A phenylalanine on a helix was the landmark of this site, its ring lying against both CDR1 and CDR3 of the starting binder, a 122-residue nanobody. The target was a helix-turn-helix conjugative transposon-like domain-containing protein from Blautia, or possibly one domain of it. All structures and binding effects described here were computed, not measured.

Target sequence: MDDFVGVLCRARMSEREAIQLIVEMYRPLMLKYANLNTGFDDDLYQEFVCCVISCIFKFPFEKWNAENDLD

Starting nanobody: QVQLAESGGGLVQAGGSLRLSCAASGRGSVIVGMGWFRQAPGKERDFVAGIKMSGGSTYYADSVKGRFTITRDNYKNTLYLQMDSLKPEDTAVYYCKGDVISARDYPRVSVWGQGTLVTVSS

Backbone model:
């Protein structure tokens, strides 16, 4: 099993299974907040999934590594 | 599904400028890269410029470096191609391409716009 950083790297390379693993980490939270008083809102849930996927591709590895290296 | 719509093509004299726009619309998918391609009559569709959403890196074909600038408006989901110092050789139909990840099943697929004609006269 890959560690989280390894899974994130694979997901940024568009590996479908890695993207699925990351989305599944957040599924309980997304399900909770997509359940409205009027019932489950699938469109809202899909927007949460899009947000998770967007975050995968926006993570600033290069900036984070530079700051952590203190160079 | 994501759809792409190009605009801004037209007729311009050599040495002139044009700005192409590509508006992205649709739900249920995440755009992870966008770019411009062009196809002159009787030729294959060639890469012009691209931008990755991760880190915002830009890439240019050698034939357009220093003359064309690709940018994206994060708020409007719109891709731009600023074309300066245009040459007759730049005459082509310009296509917007987007690479997307579907939120339903996570494949990465390409979508294309309809194209916008750019004609550069001598």
């Amino acid at each position: 099993m890959d560690d989280f950083v390894g899974v994130l790297c694979r997901a940024r390379m568009s590996e479908r299974e890695a993207i699925q693993l990351i989305v599944e980490m957040y599924r309980p939270l997304m399900l909770k907040y997509a359940n409205l008083n009027t019932g489950f809102d699938d469109d809202l849930y899909q927007e949460f999934v899009c947000c998770v996927i967007s975050c995968i591709f926006k993570f600033p590895f290069e900036k984070w590594n530079a700051e952590n290296d203190l160079d | 599904q994501v759809q792409l719509a190009e605009s801004g093509g037209g007729l311009v004299q050599a040495g002139g400028s044009l700005r192409l726009s590509c508006a992205a619309s649709g739900r249920g998918s995440v755009i992870v890269g966008m770019g411009w391609f062009r196809q002159a009559p009787g030729k294959e569709r060639d890469f012009v410029a691209g931008i990755k959403m991760s880190g915002g890196s830009t890439y240019y074909a050698d034939s357009v470096k220093g003359r064309f600038t690709i940018t994206r408006d994060n708020y409007k989901n719109t891709l731009y191609l600023q074309m300066d110092s245009l040459k007759p050789e730049d005459t082509a139909v310009y296509y917007c391409k987007g690479d997307v990840i579907s939120a339903r099943d996570y494949p990465r697929v390409s979508v294309w716009g309809q194209g916008t004609l750019v004609t550069v006269s001598s």

Numbering runs sequentially along each chain, not by an antibody scheme. The landmark, target Phe57, met binder Val32 and Ile101. Binder Tyr106 covered a patch around target Ile19, Val23 and Ile53, while binder Arg27 formed a salt bridge with target Glu47. This design was the first baseline, the best design so far against which a round was judged.

## Round 1: Ser102 and Arg104

For threonine in place of binder Ser102 and glutamine in place of Arg104, the predicted change in binding was negligible. Old and new side chains alike only grazed target Ile53 and Gln46, respectively, so little seemed to be at stake. Neither substitution was kept.

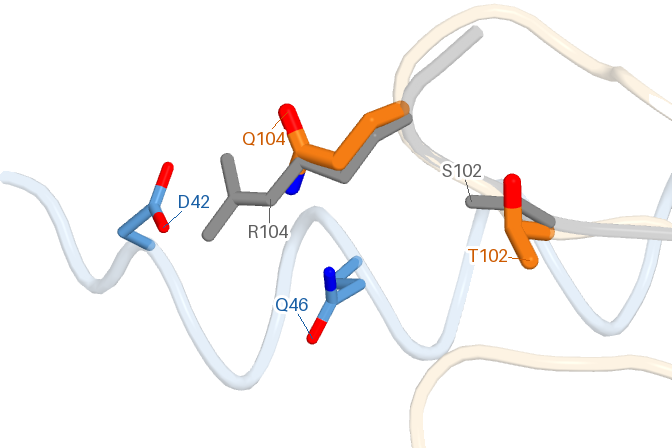
Thr102 and Gln104 near target Asp42 and Gln46, with old side chains gray, new ones orange and target residues blue. These views use one predicted model apiece and draw its polar contacts as dashes; some don't hold up in repeat predictions, and the text doesn't count them.

## Round 2: Arg27, Ser102 and Arg104

With aspartate in place of binder Arg27 and leucines in place of Ser102 and Arg104, predicted engagement of the target was far worse than the baseline's. The variant had no reliable docked position. Aspartate would face target Glu47 with a like charge, a plausible cause, although the leucines may have contributed.

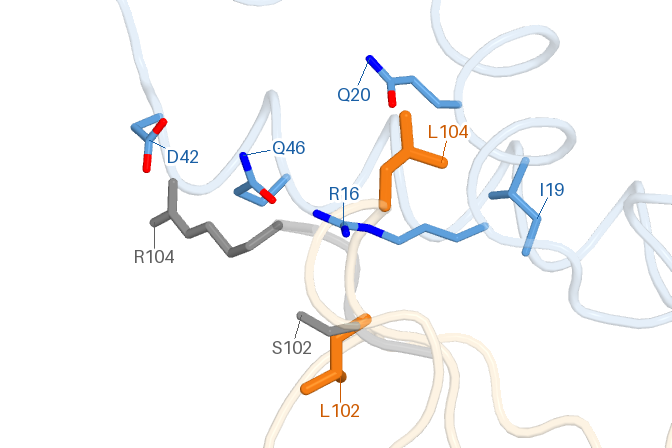
Leu102 and Leu104 overlaid on the baseline pose, with target Arg16, Ile19 and Gln46.

## Round 3: Arg27, Gly28 and Asp105

The binder with histidine in place of Arg27, leucine in place of Gly28 and tryptophan in place of Asp105 was predicted to bind far less tightly. No trustworthy complex emerged. Histidine, shorter than arginine and mostly neutral, probably could not sustain the salt bridge to target Glu47, though its effect was not isolated.

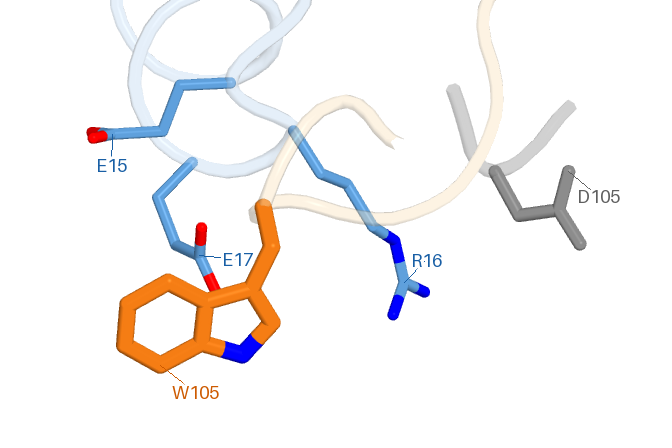
Trp105 overlaid on the baseline pose, with target Glu15, Arg16 and Glu17.

## Round 4: Val30 and Arg108

Where the binder had tyrosine in place of Val30 and asparagine in place of Arg108, computed affinity fell sharply, and the binding geometry became uncertain. Val30 had rested against target Cys50, Ile53 and Ser54, where tyrosine may have been too bulky. Asparagine may also have been too short to replace Arg108's hydrogen bond to target Ser14.

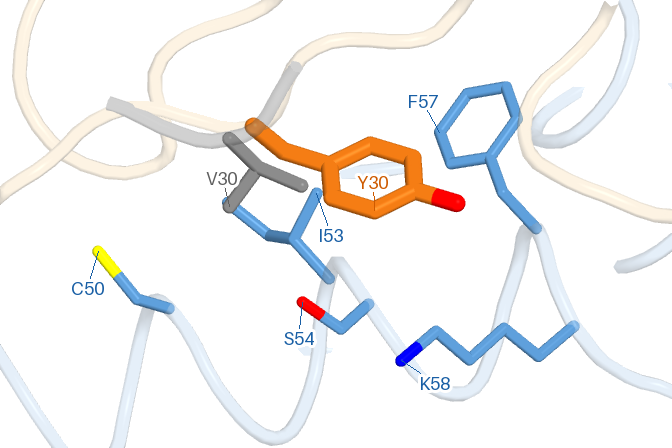
Tyr30 overlaid on the baseline pose, with target Cys50, Ile53, Ser54 and Phe57.

## Round 5: Arg27, Gly28 and Arg108

Leucine in place of binder Arg27, valine in place of Gly28 and tyrosine in place of Arg108 had a strongly negative effect on predicted binding. The variant could not be placed reliably. Leucine cannot form a salt bridge with target Glu47, and the hydrogen bond to target Ser14 was put at risk simultaneously.

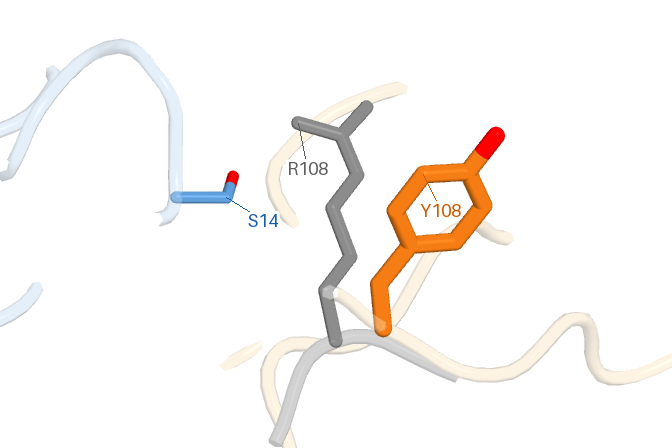
Tyr108 overlaid on the baseline pose, with target Ser14.

## Round 6: Arg104 and Asp105

With glycines in place of binder Arg104 and Asp105, the complex was expected to be far looser, and its arrangement was unresolved. Asp105 had made a backbone hydrogen bond to target Arg16. Consecutive glycines may have left CDR3 too flexible to hold its shape.

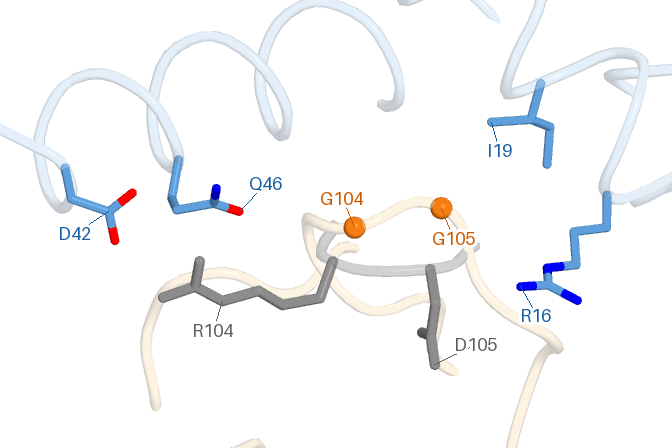
Gly104 and Gly105 overlaid on the baseline pose, with target Arg16, Ile19 and Gln46.

## Round 7: Gly28 and Ala103

For threonine in place of binder Gly28 and lysine in place of Ala103, the computed change in binding was a large decrease, with no dependable pose. Ala103 had sat against target Val49, a nonpolar neighbour probably ill suited to a long, charged side chain. Losing glycine may also have strained CDR1.

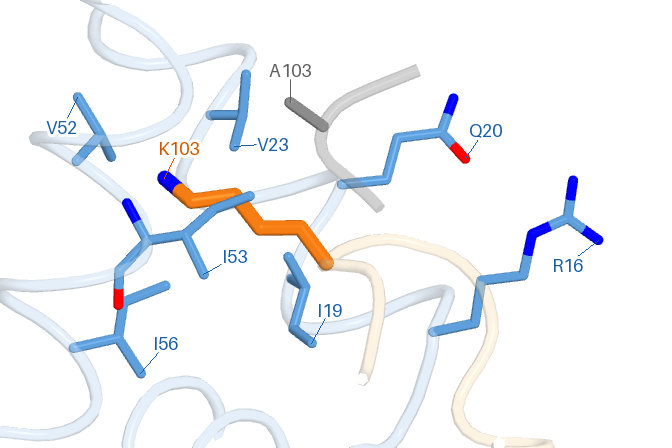
Lys103 overlaid on the baseline pose, with target Ile19, Val23, Val52 and Ile53.

## Round 8: Met34, Ser54 and Arg108

With serine in place of binder Met34, proline in place of Ser54 and lysine in place of Arg108, predicted engagement roughly matched the baseline's. Position 34 made no lasting target contact either way. Proline settled against target Arg12 and Phe57, which serine had only brushed, while lysine stayed against target Ser14 without the hydrogen bond. Gain and loss may have cancelled, and nothing was carried forward.

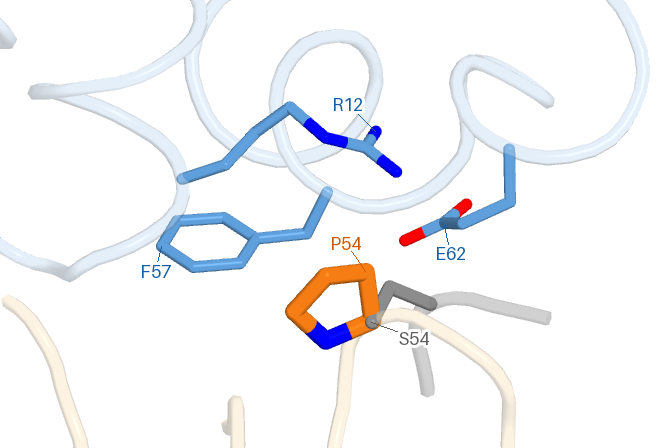
Pro54 with target Arg12, Phe57 and Glu62.

## Round 9: Ser54 and Arg108

The binder with glutamine in place of Ser54 and asparagine in place of Arg108 was predicted to bind far more weakly. Its contacts could not be established. Asn108 had also featured in round 4, casting suspicion on a lost grip on target Ser14, though it was never tested alone.

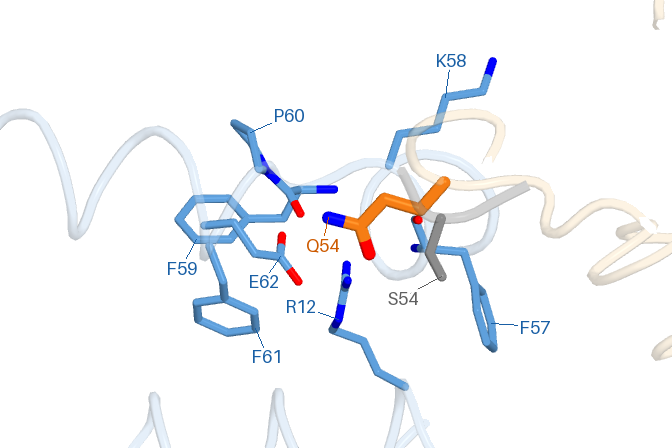
Gln54 overlaid on the baseline pose, with target Arg12, Phe57 and Lys58.

## Round 10: Val32 and Asp105

Where the binder had serine in place of Val32 and leucine in place of Asp105, predicted affinity dropped. Ser32 still met target Phe57, while Leu105 kept the backbone hydrogen bond to target Arg16 and reached Gln20. Binder Val30 shifted from target Ser54 to Phe57, and the binder's own Ser54 gained a hydrogen bond to the backbone of target Arg12. However, binder Ile101 and Tyr106 both left target Ile19, a hydrophobic loss that may have outweighed the gains.

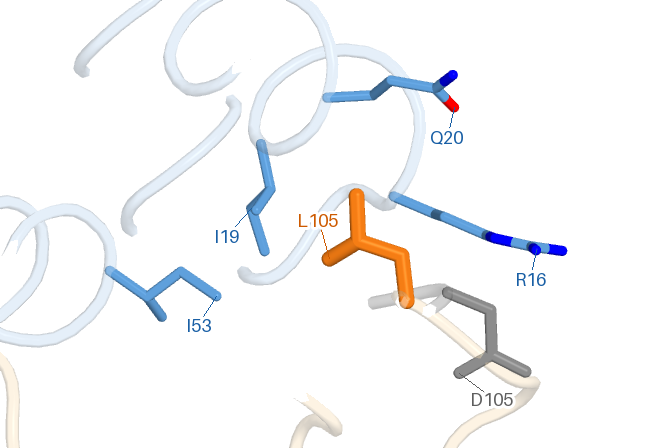
Leu105 with target Arg16, Ile19, Gln20 and Ile53.

## Round 11: Arg104, Asp105 and Arg108

Serine in place of binder Arg104, glutamate in place of Asp105 and tyrosine in place of Arg108 had a severely negative computed effect on binding. No convincing complex was found. Keeping the negative charge at position 105 was not enough, and the links to target Arg16 and Ser14 may both have been disturbed.

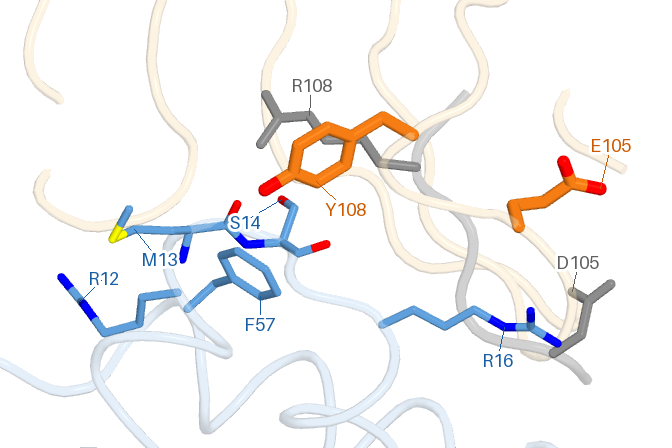
Glu105 and Tyr108 overlaid on the baseline pose, with target Arg12, Ser14 and Arg16.

## Round 12: Ser102 and Tyr106

With glutamate in place of binder Ser102 and lysine in place of Tyr106, the complex was predicted to be far looser and lacked a settled geometry. Tyr106 had lain across target Arg16, Ile19, Gln20, Val23 and Ile53. Lysine probably covered this largely nonpolar patch poorly, and would bring positive charge toward Arg16.

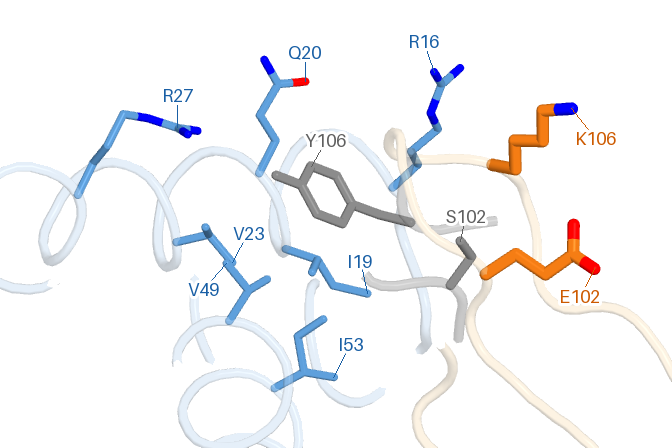
Glu102 and Lys106 overlaid on the baseline pose, with target Arg16, Ile19, Val23 and Ile53.

## Round 13: Gly28 and Val32

For isoleucine in place of binder Gly28 and arginine in place of Val32, the predicted change in binding was a steep decrease. No reliable structure showed why. Arginine may have fitted poorly where compact valine met target Phe57, or the loop may have needed its glycine. The starting design remained the baseline.

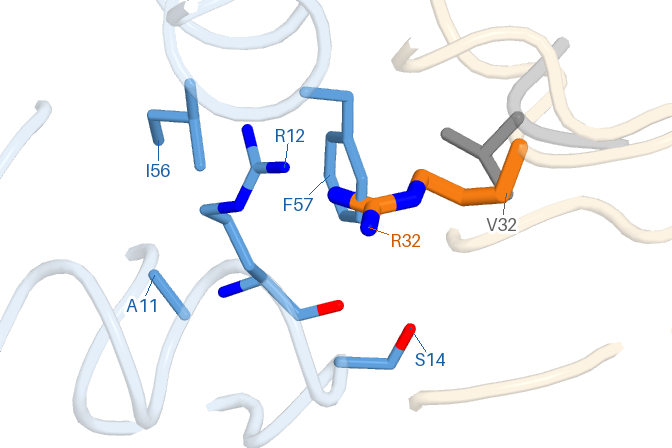
Arg32 overlaid on the baseline pose, with target Arg12, Ile56 and Phe57.

## Round 14: Tyr106 and Pro107

With phenylalanine in place of binder Tyr106 and arginine in place of Pro107, predicted engagement was better than the baseline's. Phe106 retained target Ile19, Gln20, Val23 and Ile53 but released Arg16, which Arg107 only skimmed. Binder Asp105 lost its backbone hydrogen bond to target Arg16, while binder Arg27 added packing against target Glu47.

A ring without a hydroxyl may have suited the nonpolar patch, or removing proline may have relaxed the loop. Both substitutions entered the new baseline.

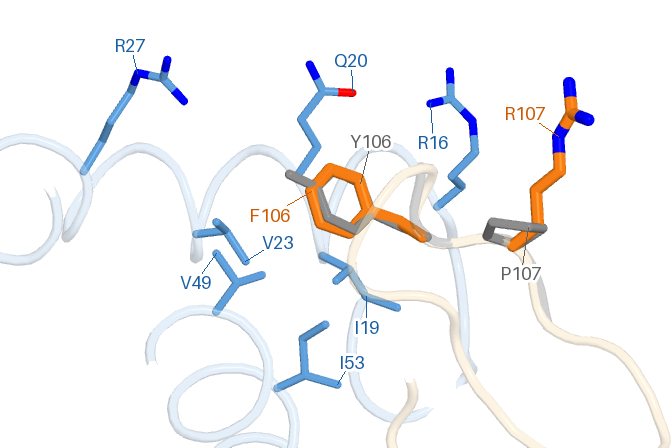
Phe106 and Arg107 with target Arg16, Ile19, Gln20, Val23 and Ile53.

## Round 15: Asp105 and Phe106

The binder with tyrosine in place of Asp105 and asparagine in place of Phe106 was predicted to bind far less tightly than the new baseline. It found no credible pose. Small, polar asparagine was probably a poor partner for target Ile19, Val23 and Ile53, and a ring next door did not compensate.

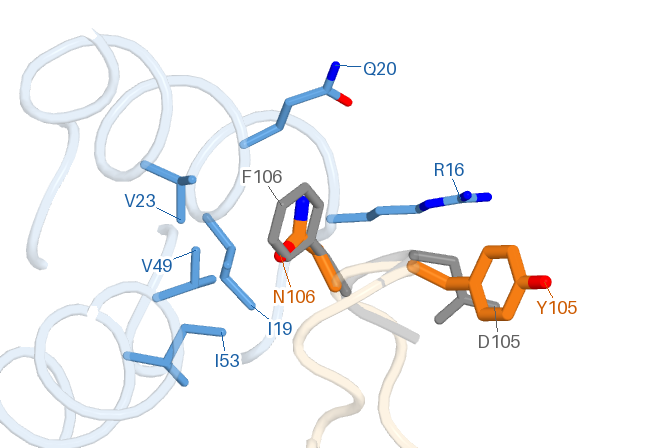
Tyr105 and Asn106 overlaid in a close-up with target Arg16, Ile19, Val23 and Ile53.

## Round 16: Phe106 and Arg108

Where the binder had isoleucine in place of Phe106 and tryptophan in place of Arg108, modelled affinity plunged. Ile106 touched target Arg16, Ile19 and Gln20, with a backbone hydrogen bond to Arg16, but no longer reached Val23 or Ile53. Trp108 leaned on target Ser14 without hydrogen bonding. Binder Ile101 lost target Ile19, although binder Ser54 gained a hydrogen bond to target Arg12. Position 106 seemed to need a ring's reach as well as hydrophobicity, though tryptophan may have shared the blame.

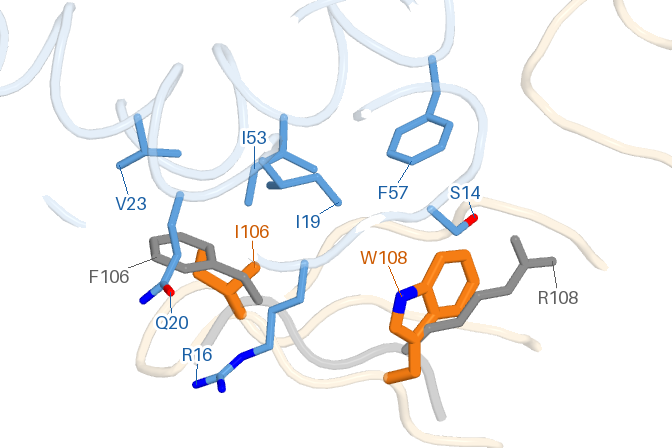
Ile106 and Trp108 with target Ser14, Arg16, Ile19, Val23 and Ile53.

## Round 17: Met53, Ser54 and Val109

Glutamate in place of binder Met53, proline in place of Ser54 and tyrosine in place of Val109 had a positive effect on predicted binding. Glu53 pressed against target Phe57 and Pro54 against target Arg12, where their predecessors had made only glancing contact. Position 109 had no steady target partner before or after. Binder Arg107 now rested on target Arg16, while binder Arg27 lost its extra packing against target Glu47. A closer CDR2 fit may explain the gain, but no substitution was isolated. All three were kept.

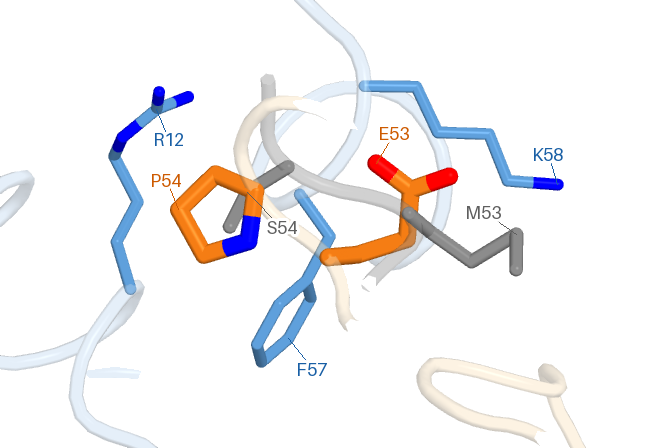
Glu53 and Pro54 with target Arg12, Phe57 and Lys58.

## What the predictions favored

The best design combined Glu53, Pro54, Phe106, Arg107 and Tyr109. It was predicted to bind far better than the start, with moderate confidence in its interface.

Final nanobody: QVQLAESGGGLVQAGGSLRLSCAASGRGSVIVGMGWFRQAPGKERDFVAGIKEPGGSTYYADSVKGRFTITRDNYKNTLYLQMDSLKPEDTAVYYCKGDVISARDFRRYSVWGQGTLVTVSS

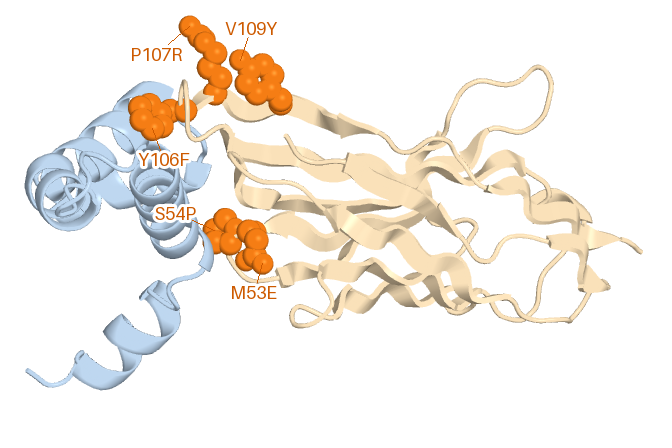
The final complex, with the target pale blue, the binder pale orange and side chains that differ from the start as orange spheres.

The predictions favored an aromatic ring at binder position 106, spanning target Ile19, Val23 and Ile53. Aliphatic binder residues completed the core: Val30 against target Cys50 and Ile53, Val32 and Ile101 against Phe57, and Ala103 against Val49. Around it, binder Arg27 paired with target Glu47, binder Arg108 hydrogen bonded to target Ser14, and binder Glu53 and Pro54 added packing. Charge matching remained imperfect, with binder Arg72 near target Lys58 and binder Arg107 near target Arg16.

The predictions disfavored binders that lost the ring at 106 or the positive charge at 27 or 108, replaced Gly28 or Asp105, or put bulky or polar side chains at 30, 32 or 103. Because substitutions always came in groups, each of these preferences remains an inference.